A minibinder against a DUF503 domain-containing protein

We start with a 91-residue helical minibinder, set against a DUF503 domain-containing protein from a candidate division Zixibacteria bacterium.

Target: MIIGLLQVELFLPSVRSLKHKRQIIKSIVTRVRNKFNVSISETGNNDLWQRASISACIVTNESKYANQVMEKVVAEIERNLDGQVLDINTSIL

Starting design: MVTAEEIAKAIAALFDISSPSRQKNLLGFVKKYAGEDGKLSSEGLESLLEIYEEYAEEDSPNFSPEQNAKKKKRAEKAVKFLKKVLKKQSQ

Co-folded model of the target and the binder:
Amino acid sequence: MIIGLLQVELFLPSVRSLKHKRQIIKSIVTRVRNKFNVSISETGNNDLWQRASISACIVTNESKYANQVMEKVVAEIERNLDGQVLDINTSIL
Amino acid sequence: MVTAEEIAKAIAALFDISSPSRQKNLLGFVKKYAGEDGKLSSEGLESLLEIYEEYAEEDSPNFSPEQNAKKKKRAEKAVKFLKKVLKKQSQ
């Protein structure tokens, strides 16, 4: 049994309110949940409207599969993103 | 004047962004701070610098102390690179 952990840091320059940020994050999280068998949520307590931290994890028997899914999750987060994925961390636990 | 392509390539190297899709998304992001000719003015460079300065100073509560230290180092390298470009471009 292995756990893949993906941690993503976003910059969202067009966000104008906390409500707007929540709508964007909810859209991202919903799309990822609909496409992938992962647990995903915003995990940062960042009060800045233009920053967000998103974490996702997957349980599997194969590290290669976990890495492939995490790459696809990053691609889905970036799809139609008005902003930038500033940084990522991946871990196999 | 430096191009968005040159800036994006340098940042991609610092953040170990090797995926073509991620490199294209980074270039698109940098281009938002460039003019129609694909080149960054001092004002565009200052905007990018501010983003990476703030990122360098921020600790993520989701990162371990080791992960935050490594993140700070690569963000500081981006800050140093952008400051060097700004200084050269203002001469």
């Amino acid at each position: 049994m292995i756990i893949g952990l993906l941690q993503v840091e976003l910059f969202l320059p067009s966000v104008r309110s906390l409500k707007h940020k929540r709508q964007i994050i909810k859209s991202i999280v919903t799309r990822v949940r609909n496409k992938f068998n992962v647990s995903i949520s915003e995990t940062g307590n960042n009060d800045l409207w233009q920053r967000a931290s998103i974490s996702a994890c997957i349980v599997t028997n194969e590290s290669k599969y976990a890495n492939q899914v995490m790459e696809k999750v990053v691609a889905e987060i970036e799809r139609n993103l008005d902003g930038q994925v500033l940084d990522i961390n991946t871990s196999i636990l | 004047m430096v191009t968005a392509e040159e800036i994006a390539k340098a940042i991609a190297a610092l953040f170990d962004i090797s995926s073509p899709s991620r490199q294209k998304n980074l270039l698109g992001f940098v281009k938002k701070y460039a003019g129609e000719d694909g080149k960054l003015s001092s004002e565009g460079l200052e905007s990018l610098l501010e983003i990476y300065e703030e990122y360098a100073e921020e600790d993520s509560p989701n990162f371990s102390p080791e992960q935050n230290a490594k993140k700070k180092k690569r963000a500081e390298k981006a800050v140093k690179f952008l400051k060097k470009v700004l200084k050269k471009q203002s001469q």

The binder's first three helices lie against the target's Phe11, Glu78 and the stretch from Asp82 to Ile88. A binder loop reaches across the strands bearing Gln7, Glu9 and Asn89, and helix 4 offers Arg74 to the target's Asp87. Every structure and outcome here is computed, not measured. Each round mutates the best binder so far, which we call the working design.

1. We begin with N25K in helix 2, where Asn25 rests on the target's Glu78 and hydrogen-bonds to it. With lysine in place, the binder is predicted to outbind the starting design. Lys25 still lies against Glu78 but now hydrogen-bonds to the target backbone at Leu81 and Gly83, probably thanks to its longer reach. N25K enters the working design.

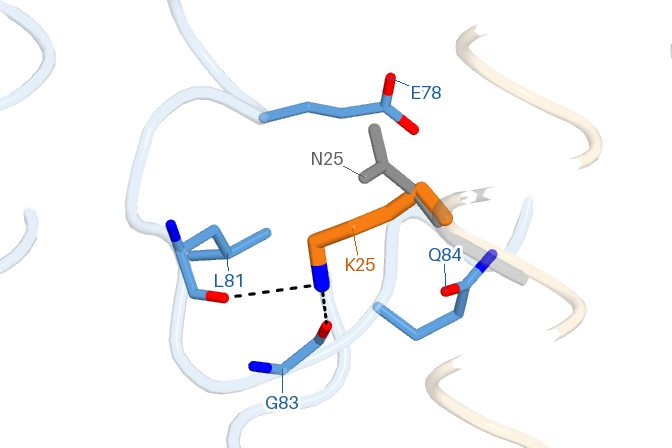
N25K, with the old side chain gray, the new one orange, and target Glu78, Leu81, Gly83 and Gln84 blue. Throughout, dashed lines are the polar contacts of just the one model drawn; the text goes by what most predictions agree on, which may be fewer bonds.

2. Next come Y55W and R74E. Tyr55, in helix 3, touches target Glu9, Arg51, Leu86 and Asp87, hydrogen-bonding to the last, while Arg74 forms a salt bridge with that same aspartate. Carrying both mutations, the binder is expected to attach far less firmly, and no reliable pose emerges. Glutamate may repel Asp87, or tryptophan may be too bulky. We keep neither.

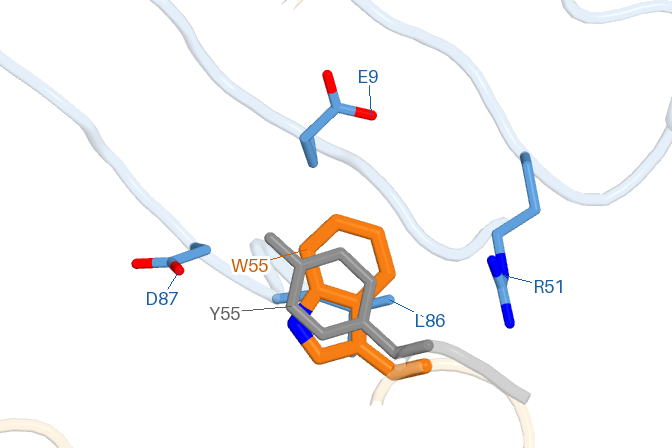
Y55W with target Glu9, Arg51, Leu86 and Asp87.

3. Now we make L26Y in helix 2, where the leucine only grazes target Gln84. The predicted outcome for binding is a decline. Tyr26 does settle against Gln84, but the binder's Asn62 loses a hydrogen bond to target Ser55 while gaining one to the Thr43 backbone. Perhaps the larger ring nudges the whole binder. Leu26 stays.

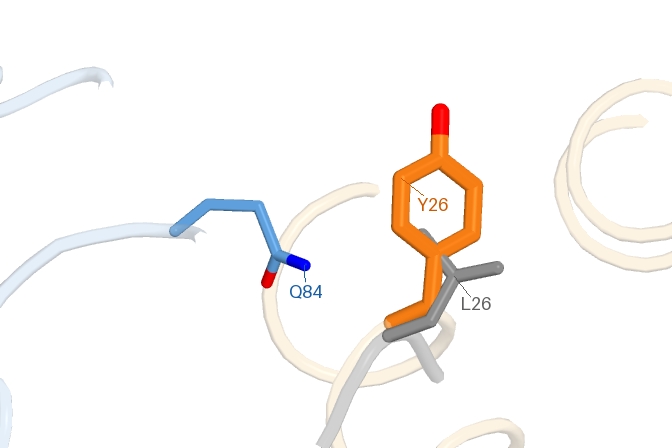
L26Y beside target Gln84.

4. This round combines F29H, F63D and K71F. Phe29, in helix 2, lies on target Phe11 and Gln84; Phe63, in the loop, covers Gln7, Glu9 and Asn89; Lys71, in helix 4, brushes Asp87. So mutated, the binder is predicted to fall far short of the working design, with no dependable placement. An aspartate near the target's Glu9 is one suspect, though we cannot separate the three. All are dropped.

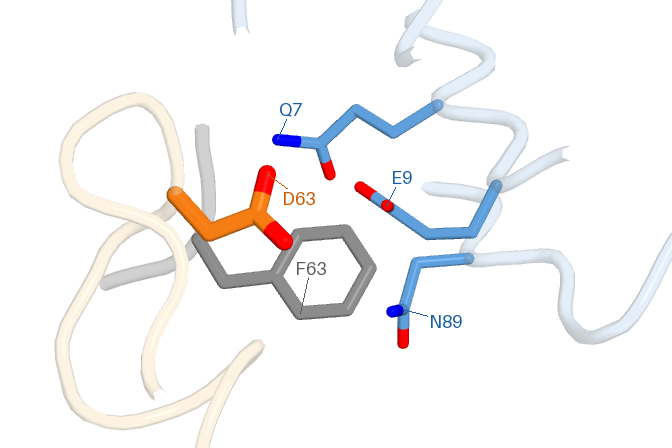
F63D overlaid on the earlier pose, with target Gln7, Glu9 and Asn89.

5. We pair Y52V with F63N. Tyr52, in helix 3, leans on target Leu86, and Phe63 spans the strands as before. The binder should, by prediction, hold much more weakly, and its position becomes uncertain. Both mutations trade a ring for something smaller, plausibly leaving target surface uncovered. Neither is kept.

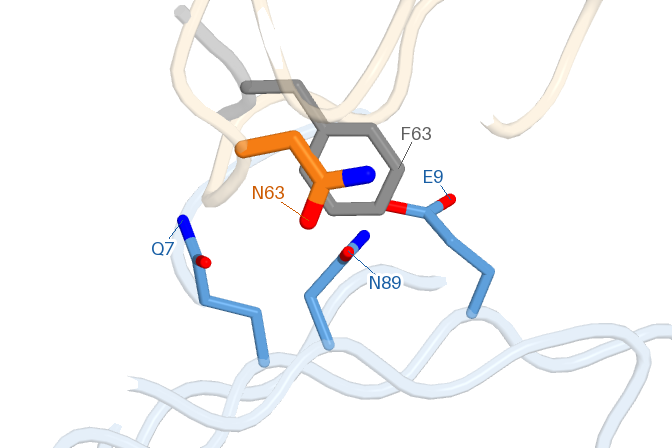
F63N superimposed on the earlier pose, beside target Gln7, Glu9 and Asn89.

6. Here F63H stands alone, replacing the ring over target Gln7, Glu9 and Asn89. The computed result is a decline in binding. His63 hardly reaches those residues, and the binder's Ser60 and Asn62 lose hydrogen bonds to target Glu9 and Ser55. A smaller, more polar ring seems to seat the loop less well, so Phe63 remains.

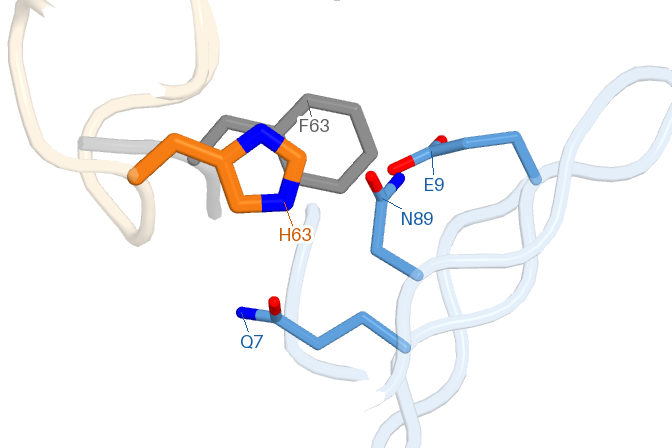
F63H with target Gln7, Glu9 and Asn89.

7. Now take F15I, F29Y and R74I. Phe15, in helix 1, rests on target Asp87, Arg74 pairs with that residue's charge, and Phe29 meets Phe11 and Gln84. With these in place, the modelled binder badly underperforms the working design and finds no convincing pose. Disturbing Asp87's partners may be costly, but the added hydroxyl at 29 could also matter. We discard the set.

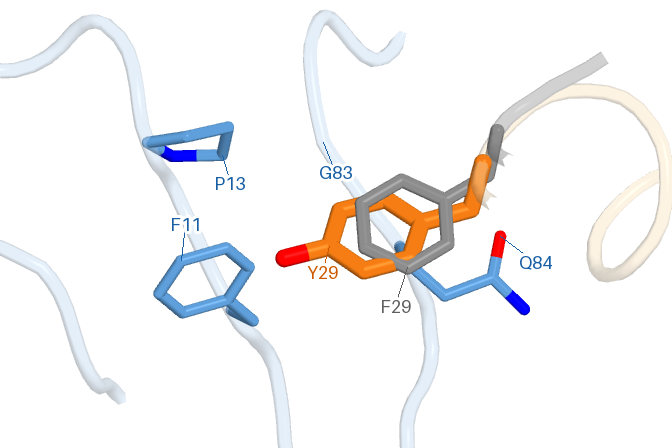
F29Y laid onto the earlier pose, with target Phe11, Pro13, Gly83 and Gln84.

8. F29R and F63W change the rings lying on target Phe11 and Gln84 and on Gln7, Glu9 and Asn89, respectively. Carrying them, the binder is predicted to attach far less firmly. Arg29 leaves Phe11, touching Pro13, Gly83 and Gln84, while Trp63 spreads onto target Asp87 and Ile88. That wider coverage does not rescue the pair, possibly because the ring-to-ring contact with Phe11 is gone. Both are set aside.

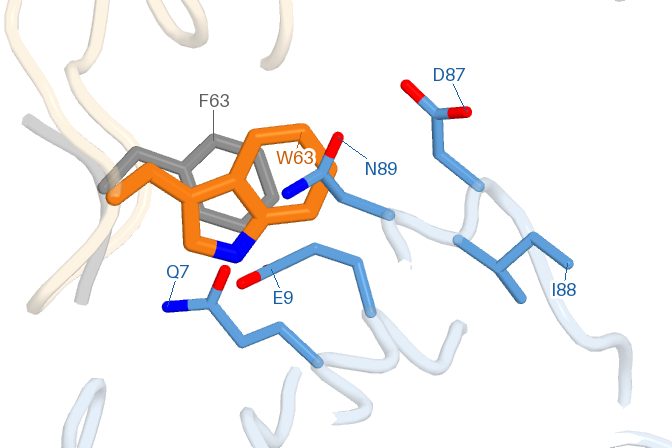
F63W among target Gln7, Glu9, Asp87, Ile88 and Asn89.

9. Y55F removes just the hydroxyl through which Tyr55 bonds to target Asp87. Predicted binding is essentially unchanged. Phe55 still touches the target's Glu9, Arg51, Leu86 and Asp87, suggesting that the hydrogen bond adds little. The working design keeps Tyr55.

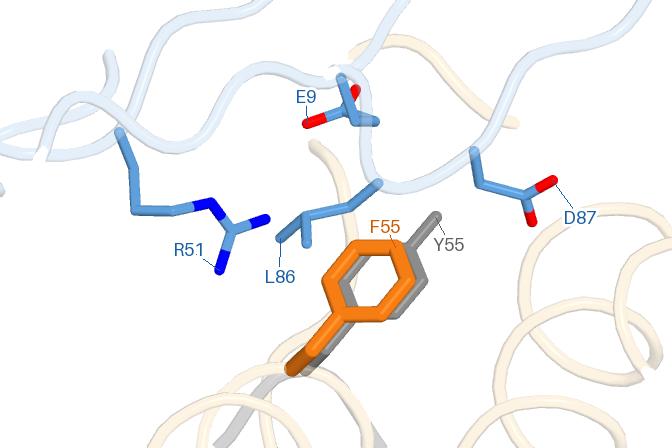
Y55F with target Glu9, Arg51, Leu86 and Asp87.

10. We turn to F29W, F63L and R74M, altering the ring on target Phe11, the ring over Gln7, Glu9 and Asn89, and the salt bridge to Asp87. Together they leave the binder far behind the working design in predicted binding, without a trustworthy pose. All three replacements are hydrophobic, so shape or charge presumably matters at one or more of these sites. None goes forward.

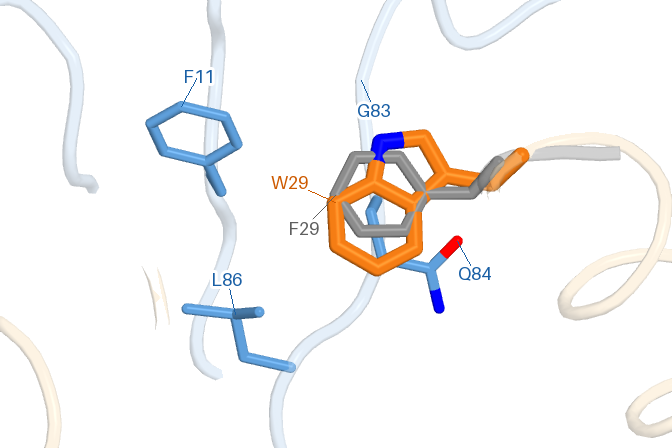
F29W near target Phe11, Gly83, Gln84 and Leu86.

11. Y52R replaces the tyrosine resting on target Leu86. With arginine there, the binder is expected to grip less firmly. Arg52 hydrogen-bonds to Leu86's backbone instead of packing against the residue, and the binder's Phe63 slips off target Glu9. The polar bond looks like poor compensation for hydrophobic contact. We retain Tyr52.

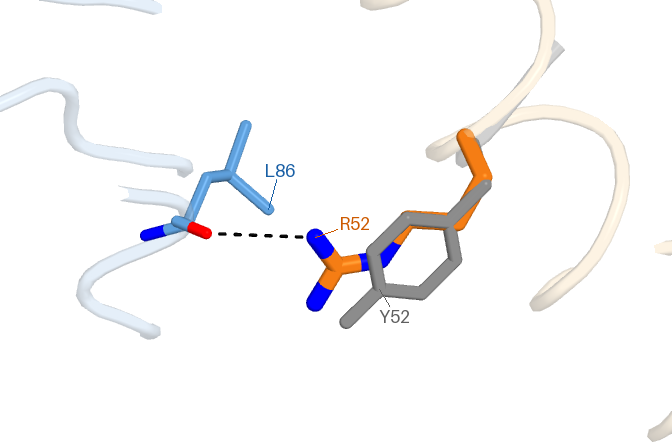
Y52R beside target Leu86.

12. Next are R22K, I51V and S60Q. Arg22, in helix 2, touches target Val74 and Ile88 and forms a salt bridge with Glu78; Ile51, in helix 3, meets Phe11; Ser60, in the loop, hydrogen-bonds to Glu9. The predicted outcome is a steep decline, with the pose unresolved. These substitutions look mild, so side-chain length may matter, though we cannot say where. The working design stands.

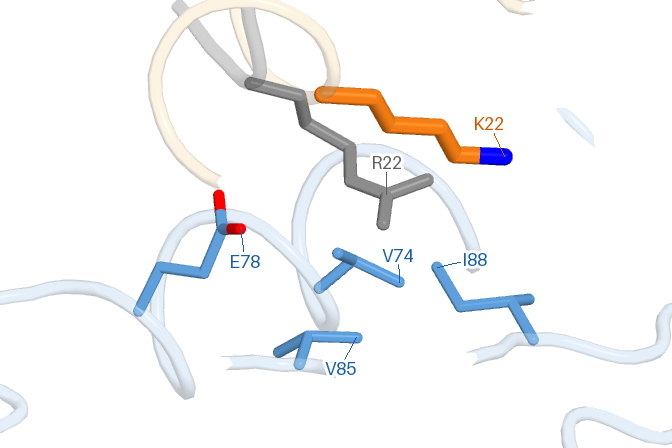
R22K overlaid on the earlier pose, with target Val74, Glu78, Val85 and Ile88.

13. Y55H, S60R and F63H each replace a residue touching target Glu9, with Tyr55 also bonding to Asp87. With this trio, the binder is predicted to underperform the working design by a wide margin. His55 keeps the Asp87 bond, Arg60 forms a salt bridge with Glu9, and His63 hydrogen-bonds to target Gln7 and Thr43. But the binder's Asn62 loses its bonds to those two residues, and Lys32 its salt bridge to target Asp82. The new polar contacts may displace better ones, and F63H was already unfavorable alone. We keep none.

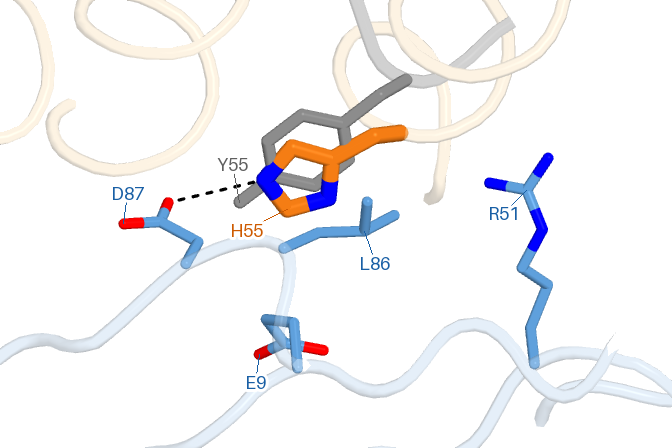
Y55H with target Glu9, Arg51, Leu86 and Asp87.

14. Now we have E58N, A69V and V85A. The loop's Glu58 forms a salt bridge with target Arg51, while the binder's Ala69 and Val85, in helix 4, have no consistent target partner. Carrying these, the binder is predicted to attach more firmly. None of the new side chains makes lasting target contact, but the binder's Glu54 takes up the bridge to Arg51. That handover may help, though the contacts do not clearly explain the gain. All three join the working design.

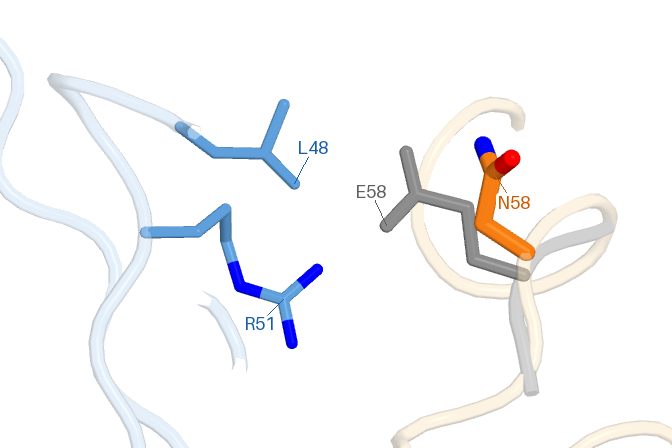
E58N near target Leu48 and Arg51.

15. Consider L26R with N62H. Leu26 skims target Gln84; the loop's Asn62 hydrogen-bonds to Gln7, Thr43 and Ser55 and rests on Ser53. The computed effect on binding is a decline. Arg26 bonds to the target's Leu86 backbone, and His62 keeps the asparagine's partners while adding Glu9. The contacts leave the loss unexplained, although this is again a larger residue at 26. Both are dropped.

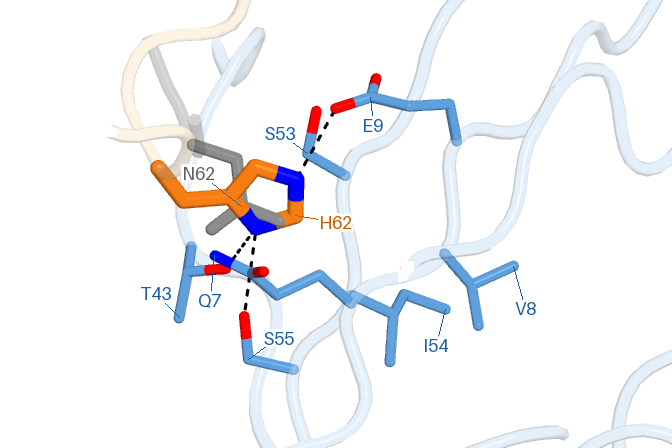
N62H among target Gln7, Val8, Glu9, Thr43, Ser53, Ile54 and Ser55.

16. We combine Y55L and F63Y. Tyr55 touches target Glu9, Arg51 and Leu86 and bonds to Asp87, while Phe63 covers Gln7, Glu9 and Asn89. With both in place, the binder is predicted to outbind the working design. Leu55 touches only Leu86, which the binder's Ile51 now contacts too. Tyr63 keeps the phenylalanine's footprint and takes over the hydrogen bond to Asp87. The smaller leucine may make room for that hydroxyl, but neither mutation is tested alone. We keep both.

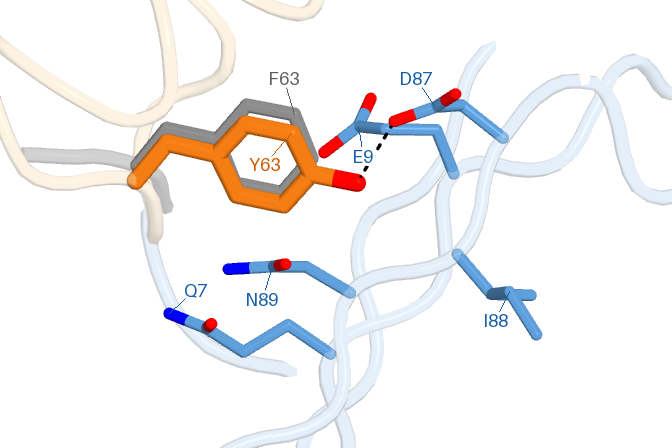
F63Y with target Gln7, Glu9, Asp87, Ile88 and Asn89.

The best design overall carries N25K, Y55L, E58N, F63Y, A69V and V85A. It has a confidently modelled interface and is predicted to bind far better than our starting point.

Final design: MVTAEEIAKAIAALFDISSPSRQKKLLGFVKKYAGEDGKLSSEGLESLLEIYEELAENDSPNYSPEQNVKKKKRAEKAVKFLKKALKKQSQ

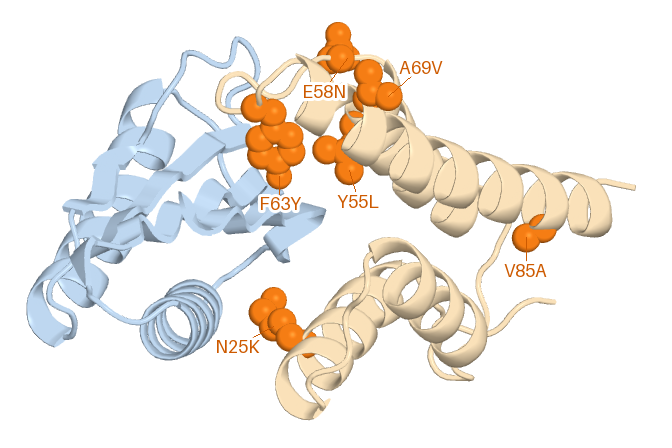
The final complex, with the target pale blue, the binder pale orange, and side chains that differ from the start as orange spheres.

So what does this target want? The predictions favor hydrophobic cover for its Phe11 and Leu86, supplied by the binder's Phe15, Phe29, Ile51, Tyr52 and Leu55. They favor phenylalanine or tyrosine at 63, across the target's Gln7, Glu9 and Asn89, with Asn62 hydrogen-bonding alongside, and a lysine at 25 reaching the target backbone. The favored design also matches charges: binder Arg22, Lys32, Arg74 and Glu54 meet target Glu78, Asp82, Asp87 and Arg51, respectively, although no round isolates these pairs.

The predictions argue against histidine at 63, arginine at 52 and extra bulk at 26. Replacing Phe29 or Arg74 also looks risky, though those changes always came with others. Above all, they give little reason to chase extra contacts at the expense of well-fitted packing.